Interviewer: The target is the protein component of a gammaproteobacterial ribonuclease P: MDLGFGRQYRLLTPAHFKRVFDGATCKASGPGILLLARHNDLEHARLGLVIARKSVRHAVDRNRIKRVARESFRHTRAELGNIDIVVLARKGLGELDSAALHTLYGQLWRRLIKAADKHSSRTTGHP

The starting nanobody is: QLQLVESGGGLVQAGGSLRLSCTASGFTFIMGWFRQGPGKEREFVASITILGIDINYADSVKGRFTISRDNAKNTLYLQMNSLKSEDTAVYYCAAEKPTFSDGTIEVSGKEYWGKGTRVTVSS

Co-folded model of the target and the binder:
Amino acid sequence: MDLGFGRQYRLLTPAHFKRVFDGATCKASGPGILLLARHNDLEHARLGLVIARKSVRHAVDRNRIKRVARESFRHTRAELGNIDIVVLARKGLGELDSAALHTLYGQLWRRLIKAADKHSSRTTGHP
Amino acid sequence: QLQLVESGGGLVQAGGSLRLSCTASGFTFIMGWFRQGPGKEREFVASITILGIDINYADSVKGRFTISRDNAKNTLYLQMNSLKSEDTAVYYCAAEKPTFSDGTIEVSGKEYWGKGTRVTVSS
């Protein structure tokens, strides 16, 4: 199983992000953070992040948010299924240390997985 | 280079309404309206993020103005109702251009501005 974070696992273009923004079907939120997700036609999940300097002022905090998100995503990717995920950082997220961020991301991934399963089960039980 | 083009300004009676539009030449995350009245500094009016989740208004326009956006058309709107003479100004569209790096959109706070559209509210 590939646990890397190569380009195929990332949202890389404005169009990739726009598709999620325009048609997100699953959401999960926490203190200083919102996750949006949309089913994709790929064989795996993809991750994109949105971090405004006005929400997280210090570069060291922005870098920690990104690094922990990618590490946490990499370890959970197989369970997330075929969804594109956007992590939106909001005010307050930059105050969390790495341990708190790992806990938070883990909780949010599980909520997305649960929400995605309910959506699929409601329509046909489609995996 | 991001380009922003405003339209919809004009002359209107107090109590009337106008709808401003701003078309962006590319992807934007945060967009907003500012205005500059005669002899005044440019002031914030309203802002909206791409999802419409974070919307902010200046106190002077709350309840009268509504900001919205149509991402399919890359267009920002300002519906201005119950206009007052003190709303007379040149209205500017502004946007923060995102930077894409390693699957991240960073919004740096660098602002791009349109040329403005004039709104005159007569009493």

How does it sit?

Designer: All structures and outcomes here are computed rather than measured, and numbering runs sequentially along each chain, without an antibody scheme. The binder's Gly103, Ile105 and Val107 pair backbone to backbone with target Leu49, Ile51 and Arg53. Hydrophobic binder side chains cover target helix residues Phe17 and Phe21, while acidic ones meet surrounding arginines and lysines.

Interviewer: True or false: with G103V, the binder no longer binds as well.

Designer: True, it is predicted to bind less well. Binder Gly103 hydrogen-bonds to target Leu49's backbone, and with valine no reliable pose emerges. A branched side chain may crowd that pairing. The start remains the parent sequence, which changes only when a design improves on it.

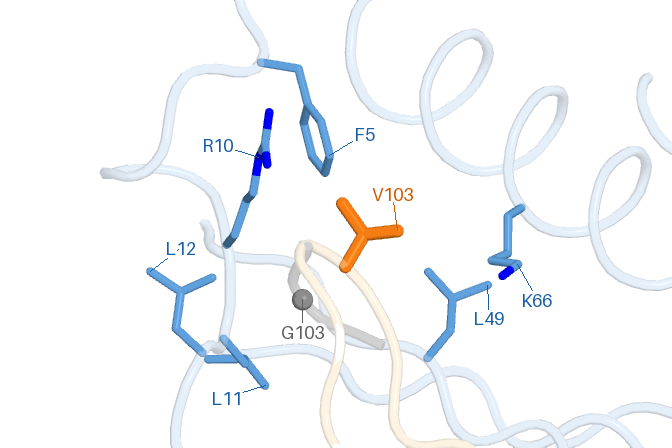
G103V near target Arg10 and Leu49, with the old side chain gray, the new one orange and target residues blue. Dashes in these pictures mark polar contacts in a single prediction; some don't hold up in repeat predictions, and the text doesn't count them.

Interviewer: Do F27V, I53Y, I105F and E111S undermine what the parent sequence does well?

Designer: Yes, predicted binding falls, and the placement becomes uncertain. In the parent sequence, Phe27 rests against target Pro14 and Phe21, and Ile105 against target Phe17 and Val50. Resizing both may spoil the fit, though no single replacement can be blamed.

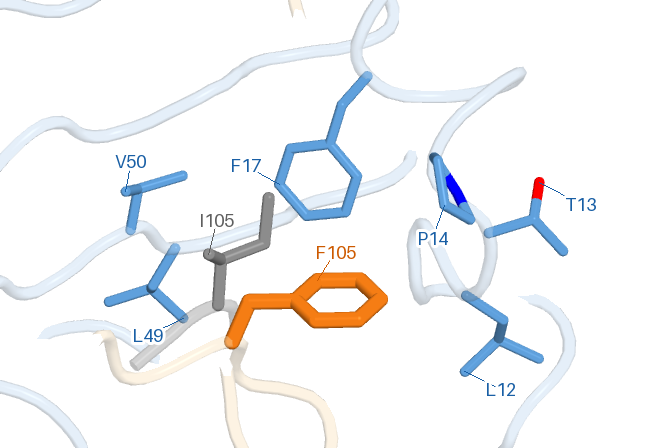
I105F beside target Phe17 and Val50.

Interviewer: Do F27N, I53T, D54S and S108R hurt binding?

Designer: Yes, they are predicted to hurt, leaving no dependable pose. The binder gives up an aromatic ring and the acid that pairs with target Arg90, and either loss could matter.

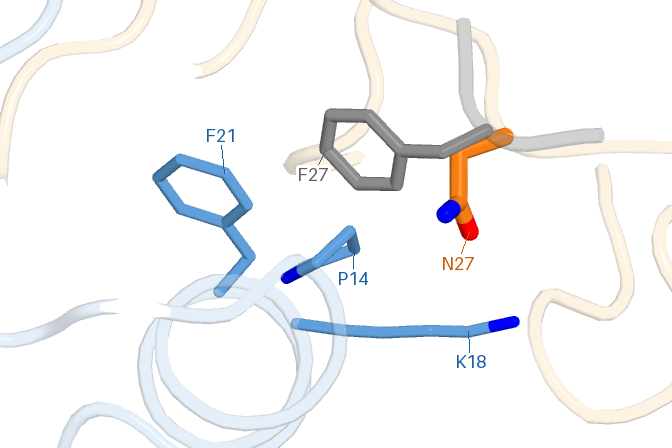
F27N near target Pro14, Lys18 and Phe21.

Interviewer: Is the I105L design going to bind worse?

Designer: No, better, by prediction, and it becomes the parent sequence. Leucine keeps the packing against target Phe17 and Val50 and the backbone bonds to target Leu49 and Ile51. Its shape may fit more comfortably, but the unchanged contacts don't explain the gain.

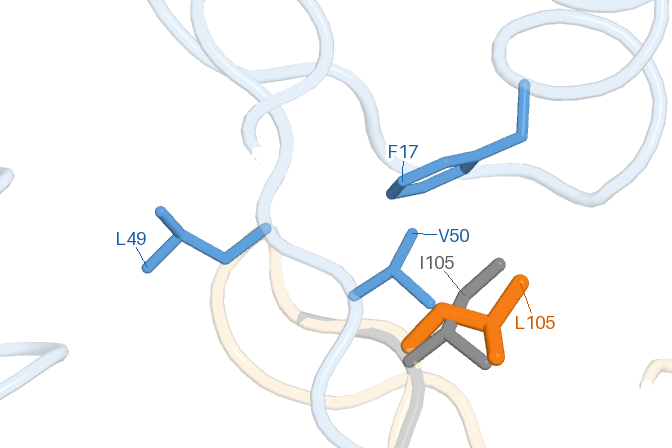
I105L against target Phe17, Leu49 and Val50.

Interviewer: With G103S and S108T, does the binder still hold on as well?

Designer: No, it is expected to hold less well, with no settled pose. Binder Ser108 only grazes target Arg53, so disturbed pairing with target Leu49 seems the likelier cause, though that isn't isolated.

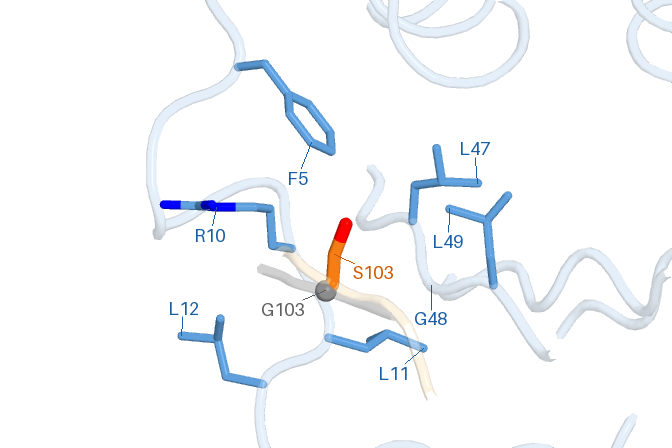
G103S near target Leu47, Gly48 and Leu49.

Interviewer: True or false: S108Q weakens binding.

Designer: False; predicted binding is about the same. Glutamine reaches target Arg53 with a hydrogen bond, perhaps worth little where water competes. Serine stays.

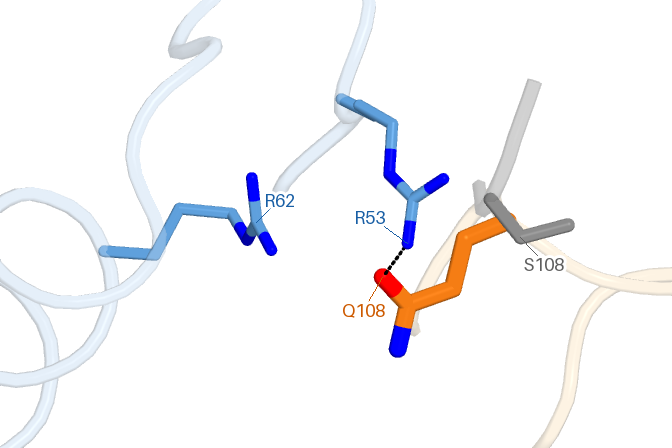
S108Q near target Arg53 and Arg62.

Interviewer: Do L51G, I53T, G103T and T104I undermine the parent sequence?

Designer: Yes, predicted binding is far worse, and the binder can't be placed reliably. Glycine removes the side chain covering target Phe21 and Leu36, isoleucine lacks threonine's hydroxyl for bonding to target Arg70, and binder position 103 gains a branch. Any of these could contribute.

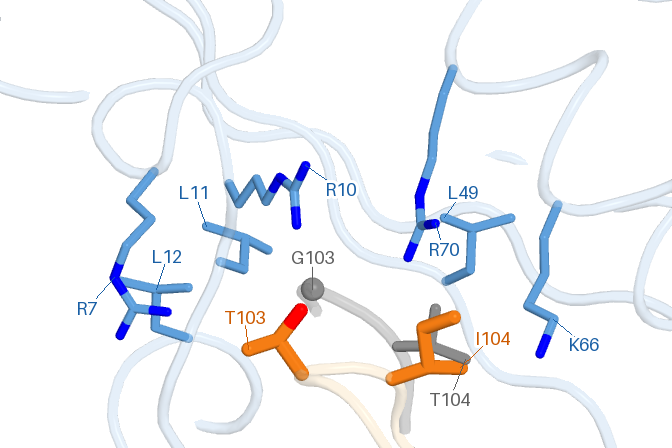
G103T and T104I near target Leu49, Lys66 and Arg70.

Interviewer: Does V107L hurt binding?

Designer: No, it is predicted to help, and it is kept. Leucine retains the backbone bonds to target Ile51 and Arg53 and still lies against target Ala52. Binder Leu105 now also reaches target Phe21, suggesting the loop settles more snugly.

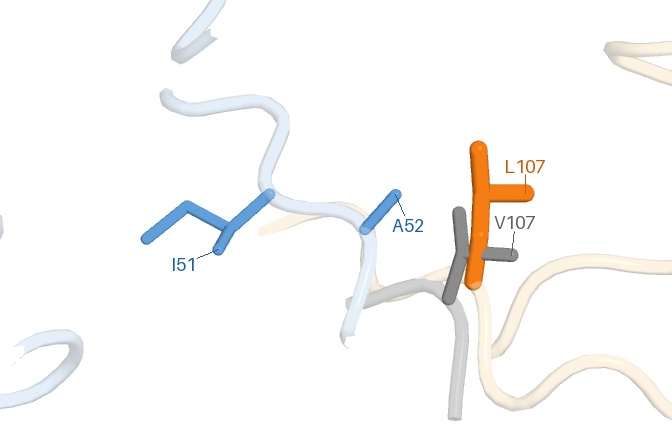
V107L beside target Ile51 and Ala52.

Interviewer: Will a design with G103L, L105R, L107F and S108Y bind worse?

Designer: Yes, far worse in the prediction, without a trustworthy pose. All the binder's strand-pairing residues grow at once. Arginine would also bring a charge against target Phe17, Phe21 and Val50, a plausible penalty on such a greasy patch.

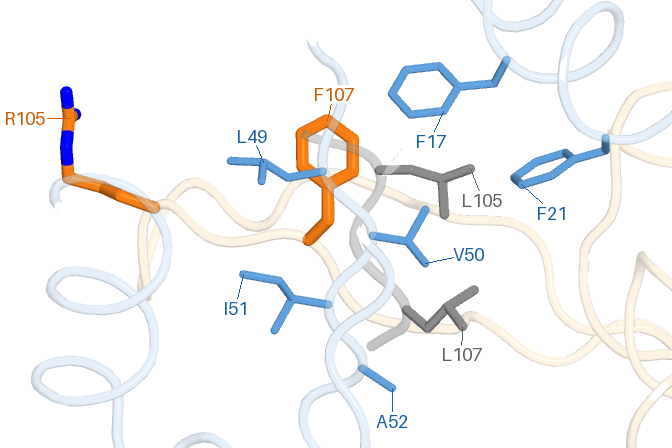
L107F and L105R laid onto the earlier design's pose, near target Phe17, Val50 and Ala52.

Interviewer: Does the F100Y design hold on as well as before?

Designer: No, its modelled hold is weaker. The ring still meets target Pro14 and Phe17 but leaves Thr13, and binder Leu105 loses target Phe21. The added hydroxyl may nudge the loop out of position.

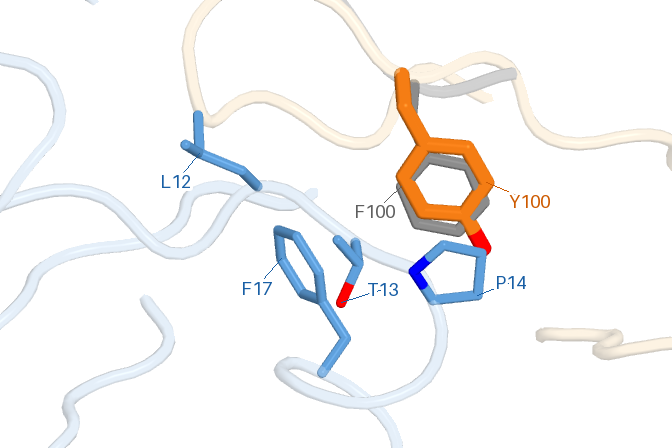
F100Y beside target Thr13, Pro14 and Phe17.

Interviewer: True or false: with P98L, binding falls below that of the parent sequence.

Designer: False; it is predicted to bind better, so leucine carries forward. Neither residue touches the target consistently. Elsewhere, binder Glu106 gains packing against target Arg53 and binder Glu111 a salt bridge to target Lys54, although binder Leu105 loses target Phe21. Removing proline may let the loop rearrange.

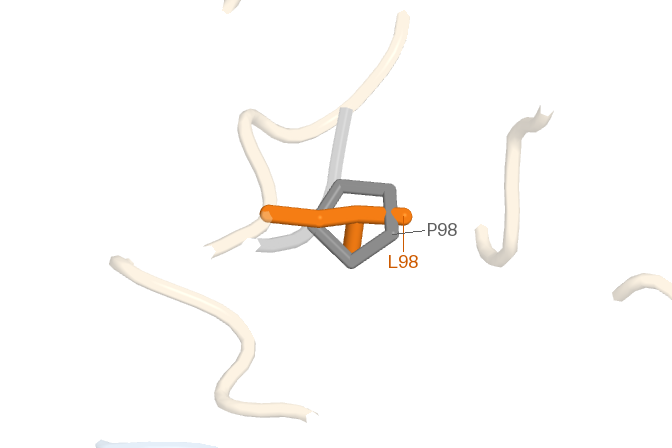
P98L, with no target residue close enough to draw.

Interviewer: Do D54G and L107I undermine that?

Designer: Yes, computed binding declines. Isoleucine preserves leucine's contacts, whereas glycine loses the salt bridge to target Arg90, making it the likelier cause. Target Lys54 also trades binder Glu111 for Glu96.

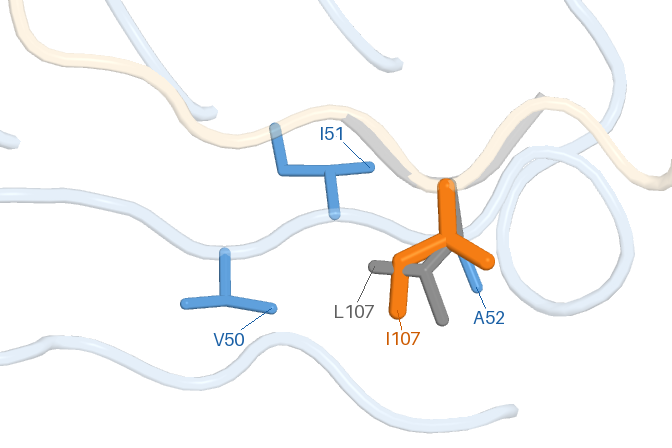
L107I beside target Val50, Ile51 and Ala52.

Interviewer: Do D102Y, L105I, E106D and G109W hurt binding?

Designer: Yes, the predicted loss is large, and the pose is unresolved. Tyrosine removes the charge that pairs with target Arg10, and aspartate shortens the reach toward target Arg53 and Arg62. Those effects can't be separated from the other replacements.

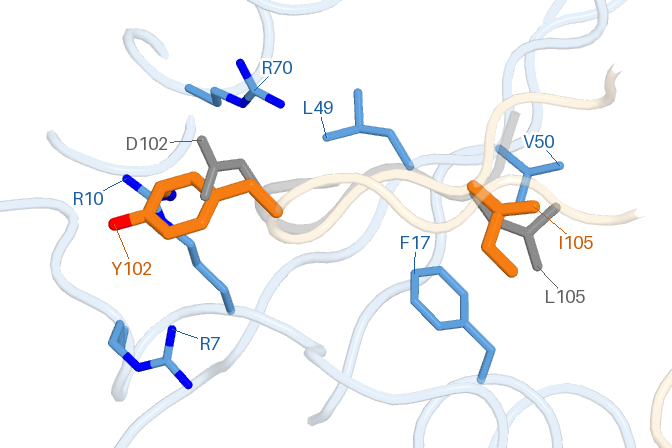
L105I and D102Y near target Arg10, Phe17, Val50 and Arg70.

Interviewer: Is a design with F29Y, F100L, L107V and K110F going to bind worse?

Designer: No, it is predicted to bind better, and all four are kept. Binder Leu100 adds target Leu12 to the old ring's contacts. Binder positions 29 and 107 keep their partners, and 110 still has no steady one. Binder Ser108 settles against target Arg53, binder Glu106 switches from target Arg62 to Lys66, and binder Glu111 loses its bridge. The credit belongs to the combination.

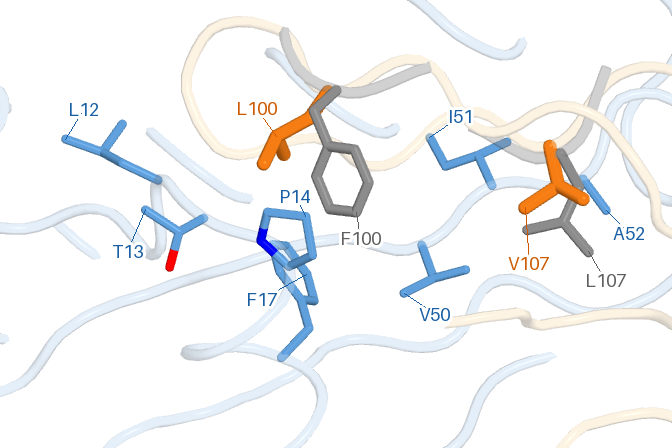
F100L and L107V near target Leu12, Phe17 and Ala52.

Interviewer: Does the G103N design still hold on as well?

Designer: Yes, about as well, by prediction. Asparagine keeps the backbone bond to target Leu49, nestles against target Phe5, Arg10 and Gly48, and hydrogen-bonds to target Arg70 and Leu47's backbone. Those polar bonds may repay the cost of fitting a side chain here. With no clear gain, glycine stays.

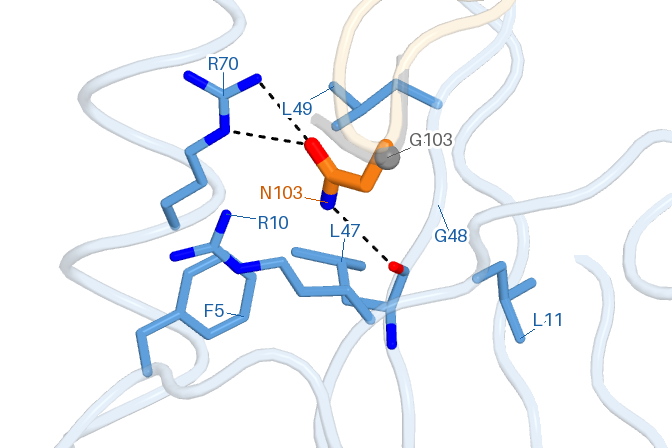
G103N among target Phe5, Arg10, Leu47 and Arg70.

Interviewer: True or false: with Y29I and S108I, the binder no longer binds as well.

Designer: False; predicted binding improves, and both join the parent sequence. Binder Ile29 keeps target Phe21 and Val50 but releases Leu88, while binder Ile108 leans on target Arg53 as serine does. Binder Phe27 gains target Phe17, and binder Glu106 regains target Arg62. A smaller residue at 29 may allow closer seating.

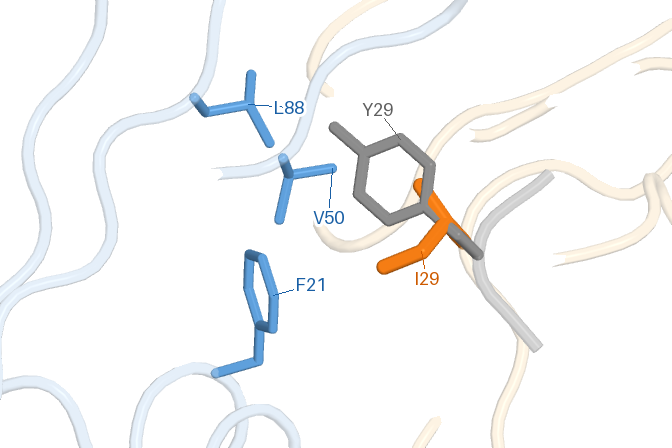
Y29I beside target Phe21, Val50 and Leu88.

Interviewer: Does I108S undermine the parent sequence?

Designer: No, it keeps pace in the prediction. Either side chain rests against target Arg53, and the tie suggests Y29I supplies the preceding gain. Isoleucine stays.

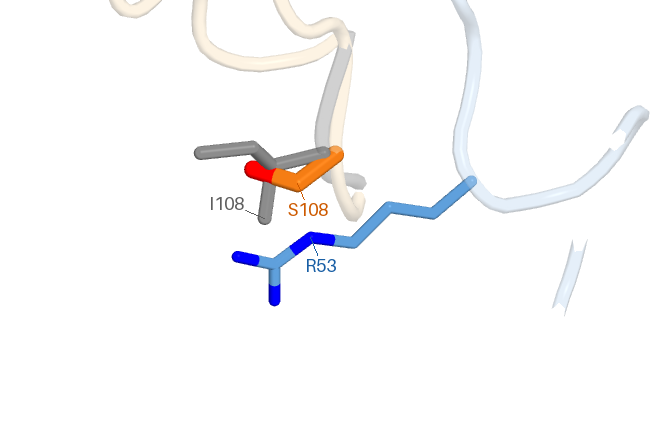
I108S beside target Arg53.

Interviewer: Which design comes out best overall?

Designer: The one carrying F29I, P98L, F100L, I105L, S108I and K110F relative to the start. It has a confidently modelled interface and far better predicted binding: QLQLVESGGGLVQAGGSLRLSCTASGFTIIMGWFRQGPGKEREFVASITILGIDINYADSVKGRFTISRDNAKNTLYLQMNSLKSEDTAVYYCAAEKLTLSDGTLEVIGFEYWGKGTRVTVSS

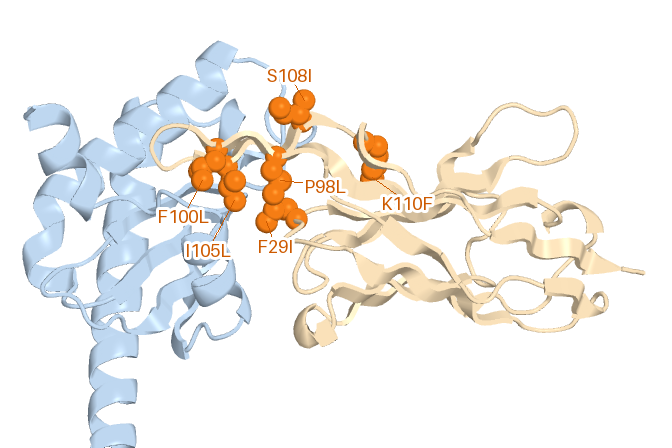
The final complex, with the target pale blue, the binder pale orange and side chains that differ from the start as orange spheres.

Interviewer: What does this target want from a binder?

Designer: The predictions favor a loop that pairs with the target's strand through binder positions 103, 105 and 107. Glycine or asparagine suits 103, and leucine suits 105. At 107, leucine beats valine as a lone replacement, though the best design has valine.

Around target Phe17 and Phe21, they favor hydrophobic binder residues: Phe27, Ile29, Ile50, Leu51 and Leu100. The target's basic rim is met by the binder's acidic Asp54, Glu96, Asp102 and Glu106. Leucine is preferred to proline at binder position 98, while 108 tolerates serine, glutamine or isoleucine.

They disfavor valine at 103 and tyrosine at 100. Less certainly, because those replacements come in groups, they argue against serine, threonine or leucine at 103, a charge at 105, shrinking Phe27 or Leu51, and removing the acids that face the target's arginines.